The binder covers a mostly helical surface of a DUF86 domain-containing protein, running from a proline-containing loop across helices that mix charged, polar and aliphatic side chains. It is a 70-residue minibinder that meets this surface with its second and third helices. All structures and outcomes described here come from computational prediction, and none is a laboratory measurement.

Target sequence: MRRDIKLYVNDILDAILAIEKFVEGMNFEKFKRDDKTSSAVIRKFEIIGEATKHIPDEIRQKYPNIPWKEMAGFRDKLIHFYFGIKYELVWNTIKIELPELKNKIEKVLKELGGE

Starting binder sequence: MRKEILEKVIELAERAANSPAGLPAFVEMKFDLLAAMVDYNERAPEDEKVSEEDFRKTLKRFEELYNELQ

Structure prediction before any mutation:
């Protein structure tokens, strides 16, 4: 149980780090036009959502400042069924929310692993 | 700050502060506010769009108002 949770939390962190690397050096205009990068970013948000679904309520309640519900639904929030990727929302999530989320996830991983 | 966005900040901060869910409601409504500002920008003329920095200031104001209502 605890070992499995640590693996899922690490998957979340790895996906965050990948997104940061993918968009490194970009502005919004470049991101919007780069279909390869935006598709890869969306795939990483899907991984975050799936891993989050495996985090038990006991852990979620211990870290109520982490947006677990929103993370579990990132794909649905960031992609319109008909029009595709919501580029401005994805971009601002990356630039504004993701740095805070990264720090919070790092804390969870550290506390679960002791180091 | 745009009037429409300010009204949303107040609405969401009050809903979060009054929610029995507590801090989870705050984090949910913080994302809802971000999405609302993006929706505003999708409708706004180019010269009326709010910047990424204004998004950050607005989210900070939302958090400050939420904390004041606690």
């Amino acid at each position: 149980m605890r070992r499995d949770i640590k693996l899922y939390v690490n998957d979340i962190l790895d996906a965050i780090l990948a997104i940061e690397k993918f968009v490194e050096g970009m502005n919004f205009e470049k991101f919007k036009r780069d279909d390869k990068t935006s598709s890869a970013v969306i795939r990483k948000f899907e991984i975050i959502g799936e891993a989050t679904k495996h985090i038990p309520d006991e852990i979620r309640q211990k870290y109520p400042n982490i947006p677990w519900k929103e993370m579990a639904g990132f794909r649905d929030k960031l992609i319109h069924f008909y029009f595709g990727i919501k580029y401005e929302l994805v971009w601002n999530t990356i630039k504004i929310e993701l740095p805070e989320l990264k720090n919070k996830i790092e804390k969870v991983l550290k506390e679960l692993g002791g180091e | 700050m745009r009037k429409e966005i300010l009204e949303k900040v107040i609405e969401l901060a009050e809903r979060a502060a009054n929610s029995p869910a507590g801090l989870p409601a705050f984090v949910e409504m913080k994302f809802d506010l971000l999405a609302a500002m993006v929706d505003y920008n999708e409708r706004a003329p180019e010269d009326e769009k709010v910047s990424e920095e204004d998004f950050r200031k607005t989210l900070k104001r939302f958090e400050e108002l939420y904390n004041e209502l606690q």

Each variant is made from the best design so far, called the incumbent, and is compared with it. The starting design is the first incumbent, and mutations always refer to the binder.

Arg56Met replaces a helix 3 arginine that hydrogen-bonds to the backbone of target Lys95 and rests against Ile96. The variant ranks far worse, and the prediction cannot place it reliably on the target. Methionine keeps a long, flexible chain but has no side-chain donor, so loss of the backbone hydrogen bond is a likely cause.

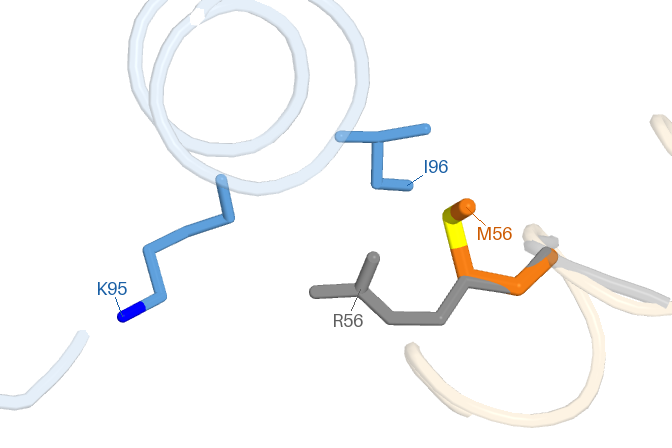
Arg56Met is overlaid on the incumbent's pose, with the old side chain gray, the new one orange, and target Lys95 and Ile96 blue. In every panel, a dashed line is a polar contact in that particular model; the text counts only contacts that most of the models share.

Phe31Ile alters a helix 2 residue whose ring lies against target Glu70 and Lys77. It comes out behind in the prediction, with no dependable binding geometry. The shorter, branched isoleucine probably cannot cover the aliphatic stems of these charged residues as a flat ring does.

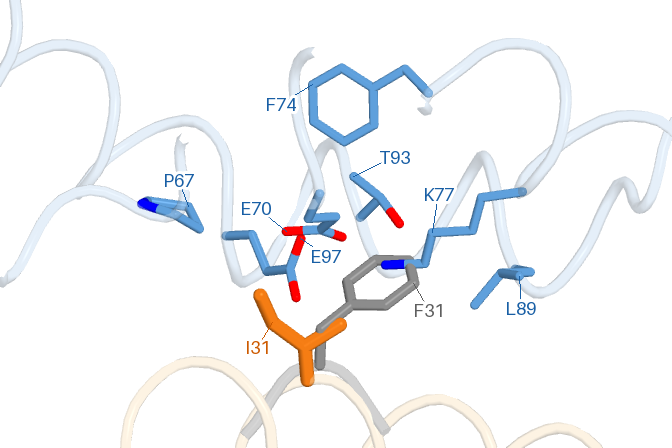
Phe31Ile is shown among target residues including Glu70, Phe74, Lys77 and Leu89.

Phe55Asn exchanges a helix 3 ring that contacts target Asn92 and Ile96 for a small amide. The variant is expected to be a much weaker binder, and its position on the target is uncertain. Asparagine plausibly gives up the ring's packing while being too short to reach a compensating polar partner.

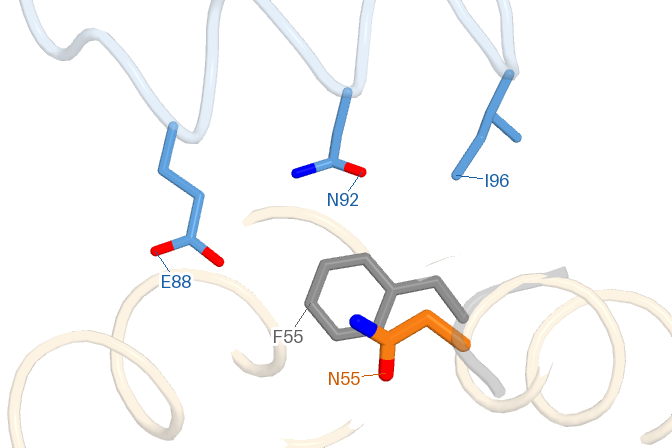
Phe55Asn is superimposed on the incumbent's pose beside target Glu88, Asn92 and Ile96.

Pro24Val changes a proline early in helix 2 that touches Pro64 in the target loop. It underperforms by a wide margin in silico and yields no trustworthy complex. That small contact hardly explains so large an effect. Proline may also shape the start of the helix in a way that valine cannot.

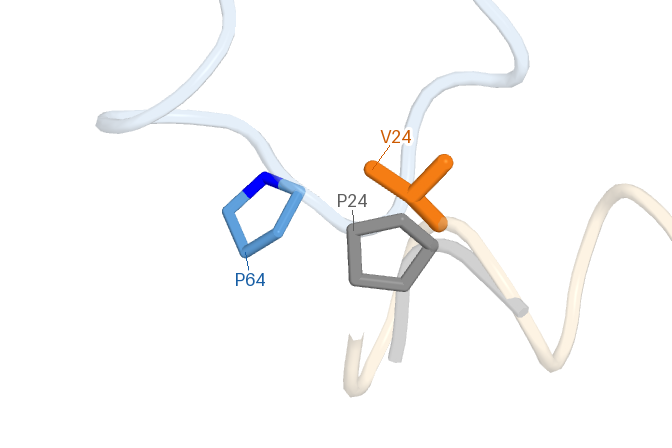
Pro24Val is laid over the incumbent's pose next to target Pro64.

Glu52Trp puts an indole on helix 3, where glutamate lies along target Lys95 and Ile96. The mutation is computed to be strongly unfavorable. No reliable contacts can be read from the model, but the large, rigid ring may not fit where a slender side chain does.

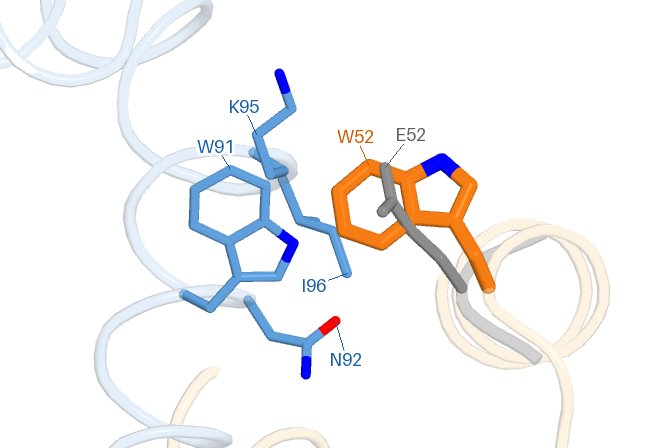
Glu52Trp appears with target Trp91, Asn92, Lys95 and Ile96.

Arg56Phe substitutes an aromatic ring for the arginine that engages the target's Lys95 backbone and Ile96. This variant falls far behind in the prediction, without a well-defined placement. Like methionine, phenylalanine offers hydrophobic surface and no side-chain hydrogen bond, which suggests that covering Ile96 is not enough.

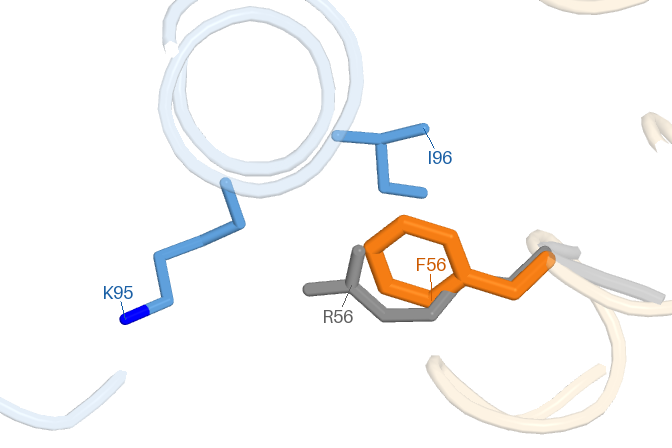
Arg56Phe is overlaid on the incumbent's pose near target Lys95 and Ile96.

Asn41Arg lengthens a residue late in helix 2 that hydrogen-bonds to target Glu88. It ranks much worse, and its docking is unresolved. Although a positive charge would seem to suit a glutamate, arginine may overshoot a partner that the short amide meets at a suitable distance.

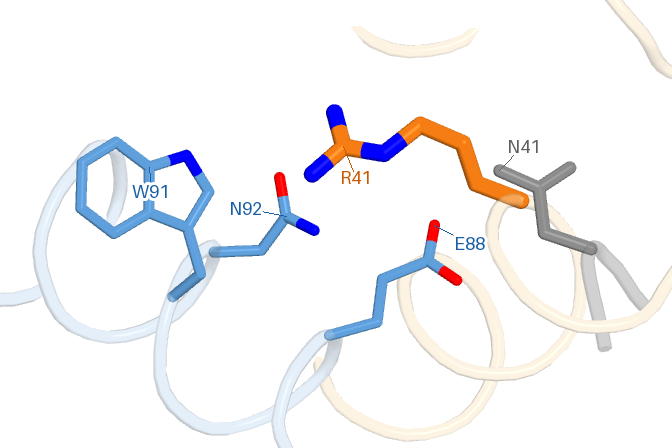
Asn41Arg is set on the incumbent's pose with target Glu88, Trp91 and Asn92.

Leu34His changes the middle of helix 2, where leucine sits against target Asn92. The variant is expected to be a weaker binder, and the model settles on no convincing arrangement. The position is central to the interface, so burying a polar ring without a suitable partner may be costly.

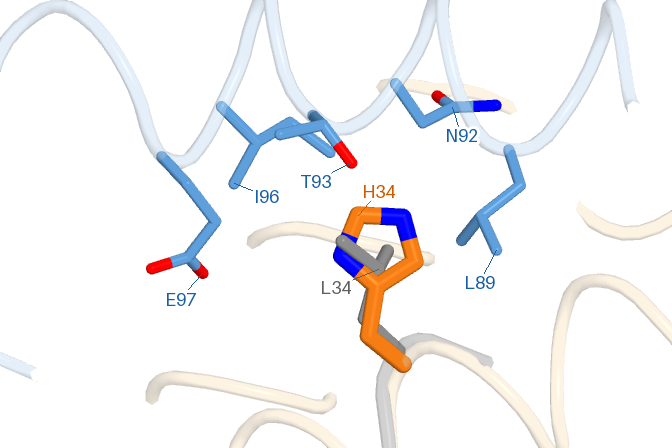
Leu34His is superimposed on the incumbent's pose among target Leu89, Asn92, Thr93, Ile96 and Glu97.

Arg56Tyr offers a hydroxyl-bearing ring in place of the arginine that bonds to the target's Lys95 backbone and leans on Ile96. It too is computed to be highly unfavorable, with no credible bound structure. Tyrosine can donate a hydrogen bond, so the methionine, phenylalanine and tyrosine results together point to arginine's particular reach, donor geometry or charge.

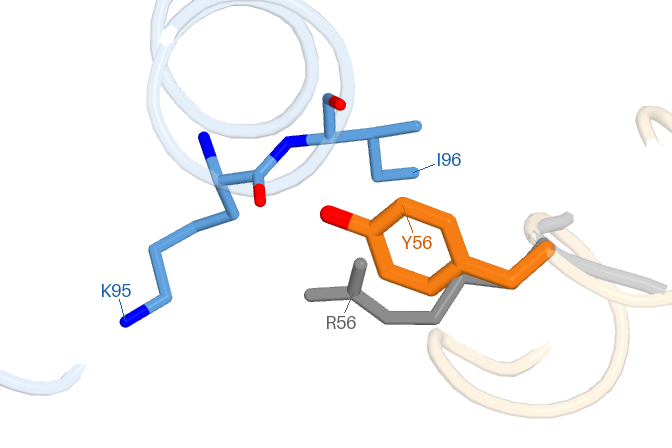
Arg56Tyr is laid over the incumbent's pose beside target Lys95 and Ile96.

Lys30Arg modifies a helix 2 residue that forms a salt bridge with target Glu100. The variant outperforms the starting design in silico and becomes the incumbent. Arg30 keeps the Glu100 pairing and also reaches target Glu97. Its broad guanidinium group probably suits this acidic patch better than lysine's compact amine.

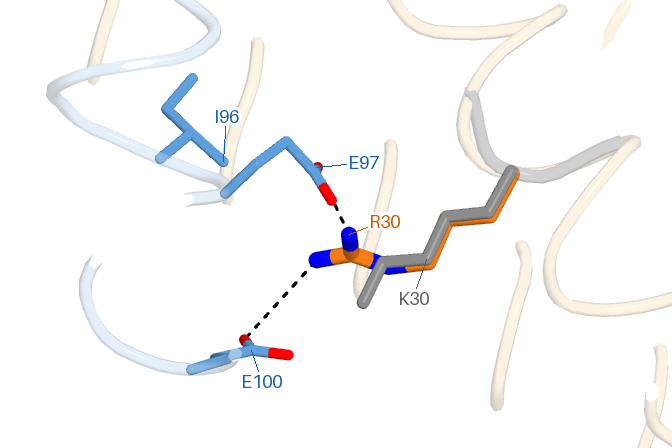
Lys30Arg is shown with target Ile96, Glu97 and Glu100.

Val27His replaces a helix 2 valine that touches Asn65 and Pro67 of the target loop. It comes out far ahead in the prediction and is carried forward with Arg30. His27 hydrogen-bonds to the backbone of target Pro64 and fits against Asn65, Ile66 and Pro67. Elsewhere, binder Leu23 loses contact with target Asn65, binder Pro24 leaves target Pro64, and binder Glu28 loses its salt bridge to target Lys69. Loops often leave backbone groups exposed, and a ring that both bonds to one and covers the neighboring residues appears to outweigh those losses.

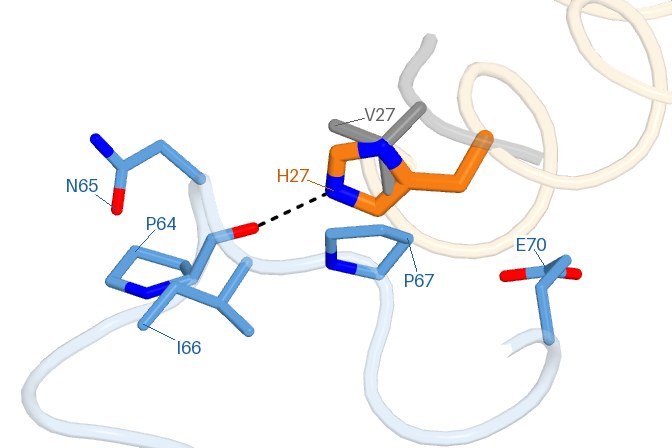
Val27His appears beside target Pro64, Asn65, Ile66, Pro67 and Glu70.

Phe55Lys places a flexible, charged chain where phenylalanine contacts target Asn92 and Ile96. The variant ranks better, and Lys55 joins His27 and Arg30 in the incumbent. The lysine gives up Ile96 but forms a salt bridge with target Glu88 and hydrogen-bonds to Asn92 while lying against it. Binder Leu34 also picks up contact with that asparagine. Lysine seems to have the length that Asn55 lacks, supplying packing from its stem and polar bonds from its tip, although the two are tested in different backgrounds.

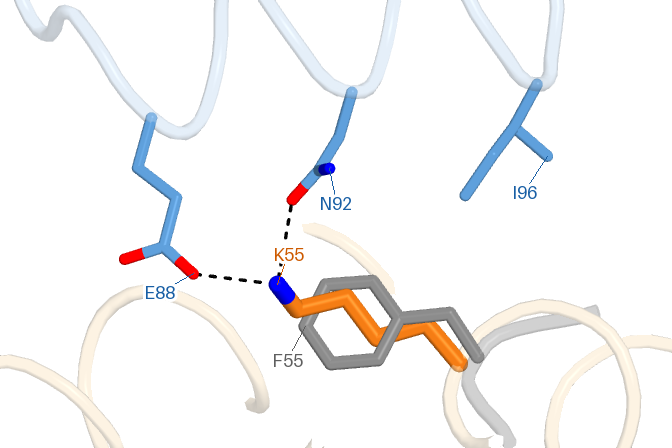
Phe55Lys is drawn with target Glu88, Asn92 and Ile96.

Leu23Ile moves the branch point of a helix 2 side chain that touches target Pro64. The ranking is essentially unchanged, and the incumbent keeps leucine. Isoleucine makes the same contact, suggesting that this edge of the interface accepts either aliphatic shape.

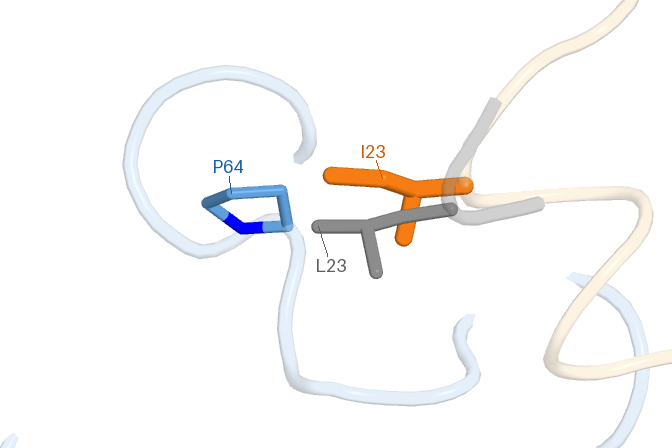
Leu23Ile is shown next to target Pro64.

Glu52Asp shortens a glutamate that, in the current incumbent, hydrogen-bonds to target Trp91 and lies along Lys95 and Ile96. It comes out about level in the prediction and is not retained. Aspartate trades those contacts for a hydrogen bond to target Asn92, an exchange of apparently similar value.

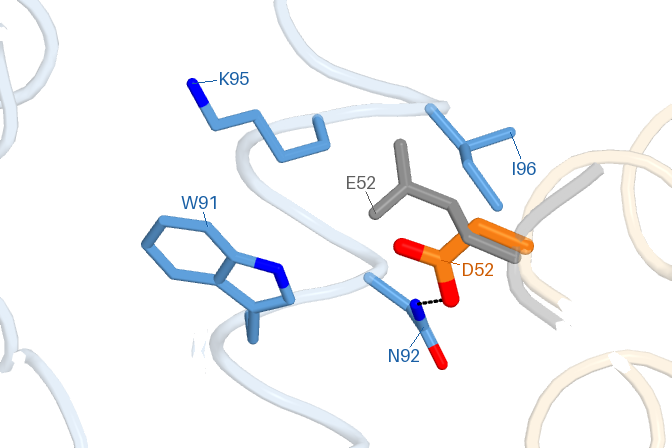
Glu52Asp appears with target Trp91, Asn92, Lys95 and Ile96.

Glu52Leu removes the charge from the same residue, the partner of target Trp91, Lys95 and Ile96. The mutation is computed to be roughly neutral, so glutamate stays. Leucine loses the hydrogen bond but nestles against target Asn92, Lys95 and Ile96, and binder Leu59 now reaches Ile96 as well. Charge thus seems dispensable here, and tryptophan's penalty more likely reflects its bulk or the earlier background.

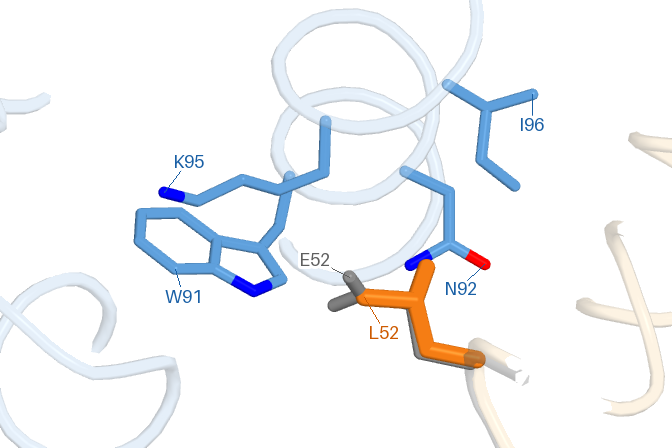
Glu52Leu is drawn beside target Trp91, Asn92, Lys95 and Ile96.

Lys55Leu puts a hydrocarbon in place of the lysine that pairs with target Glu88 and hydrogen-bonds to Asn92. The variant underperforms in silico, and lysine is kept. Leucine contacts target Asn92 and Ile96, as phenylalanine does, but makes neither polar bond. Binder Leu34 also loses its contact with target Asn92, and binder Glu42 ends up near the like-charged target Glu88. Lysine may therefore help both by bonding directly and by offsetting nearby negative charge.

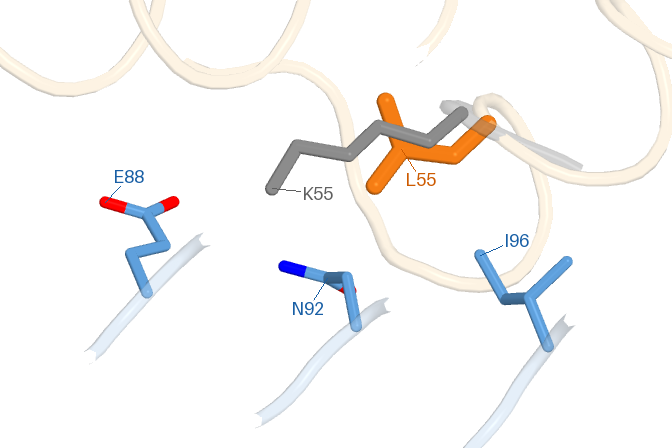
Lys55Leu is shown with target Glu88, Asn92 and Ile96.

Leu34Tyr enlarges the central leucine, which now sits against target Leu89, Asn92 and Glu97. The variant is expected to be a far weaker binder, and no reliable complex emerges. Together with the histidine result, this suggests a confined site that suits an aliphatic side chain and accommodates rigid, partly polar rings poorly.

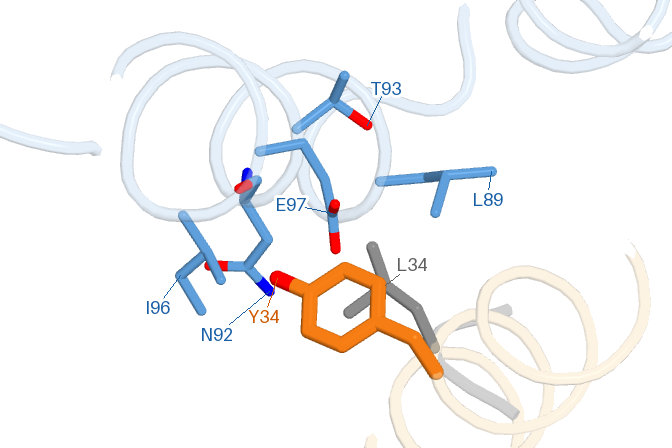
Leu34Tyr appears among target Leu89, Asn92, Thr93, Ile96 and Glu97.

The best design overall is Val27His + Lys30Arg + Phe55Lys. It ranks far better than the starting design, and its interface is predicted with confidence.

Final binder sequence: MRKEILEKVIELAERAANSPAGLPAFHEMRFDLLAAMVDYNERAPEDEKVSEEDKRKTLKRFEELYNELQ

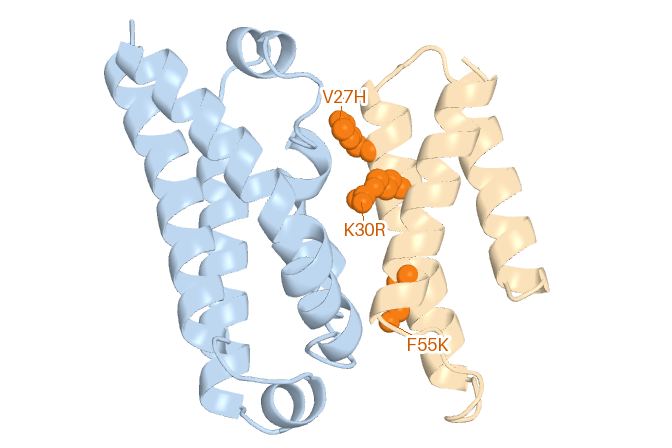
The final complex shows the target in pale blue and the binder in pale orange, with the side chains that differ from the start as orange spheres.

The predictions favor a binder with a hydrophobic center on helix 2, surrounded by polar side chains of matching reach. In the final model, binder Phe31, Leu34, Ala35 and Val38 gather around target Leu89. Position 31 prefers phenylalanine to isoleucine, and position 34 prefers leucine to either ring tried, while positions 35 and 38 are untested. At the target loop, the favored residue is a histidine at binder position 27, which combines packing with a backbone hydrogen bond.

Around this center, the predictions favor binder Arg30 facing target Glu97, the salt bridge that persists in the final model. They also favor binder Lys55 spanning target Glu88 and Asn92, the short amide of binder Asn41 at target Glu88, and binder Arg56 at the target's Lys95 backbone. Binder positions 23 and 52 are more permissive, with leucine or isoleucine serving at the former and glutamate, aspartate or leucine at the latter.

The binder changes that the predictions disfavor are rings at position 34, tryptophan at 52, arginine at 41, asparagine or leucine at 55, hydrophobic or aromatic replacements for Arg56, and valine in place of Pro24. On this surface, added bulk or complementary charge alone does not ensure better predicted binding; the side chain also appears to need the length and shape to meet a specific partner.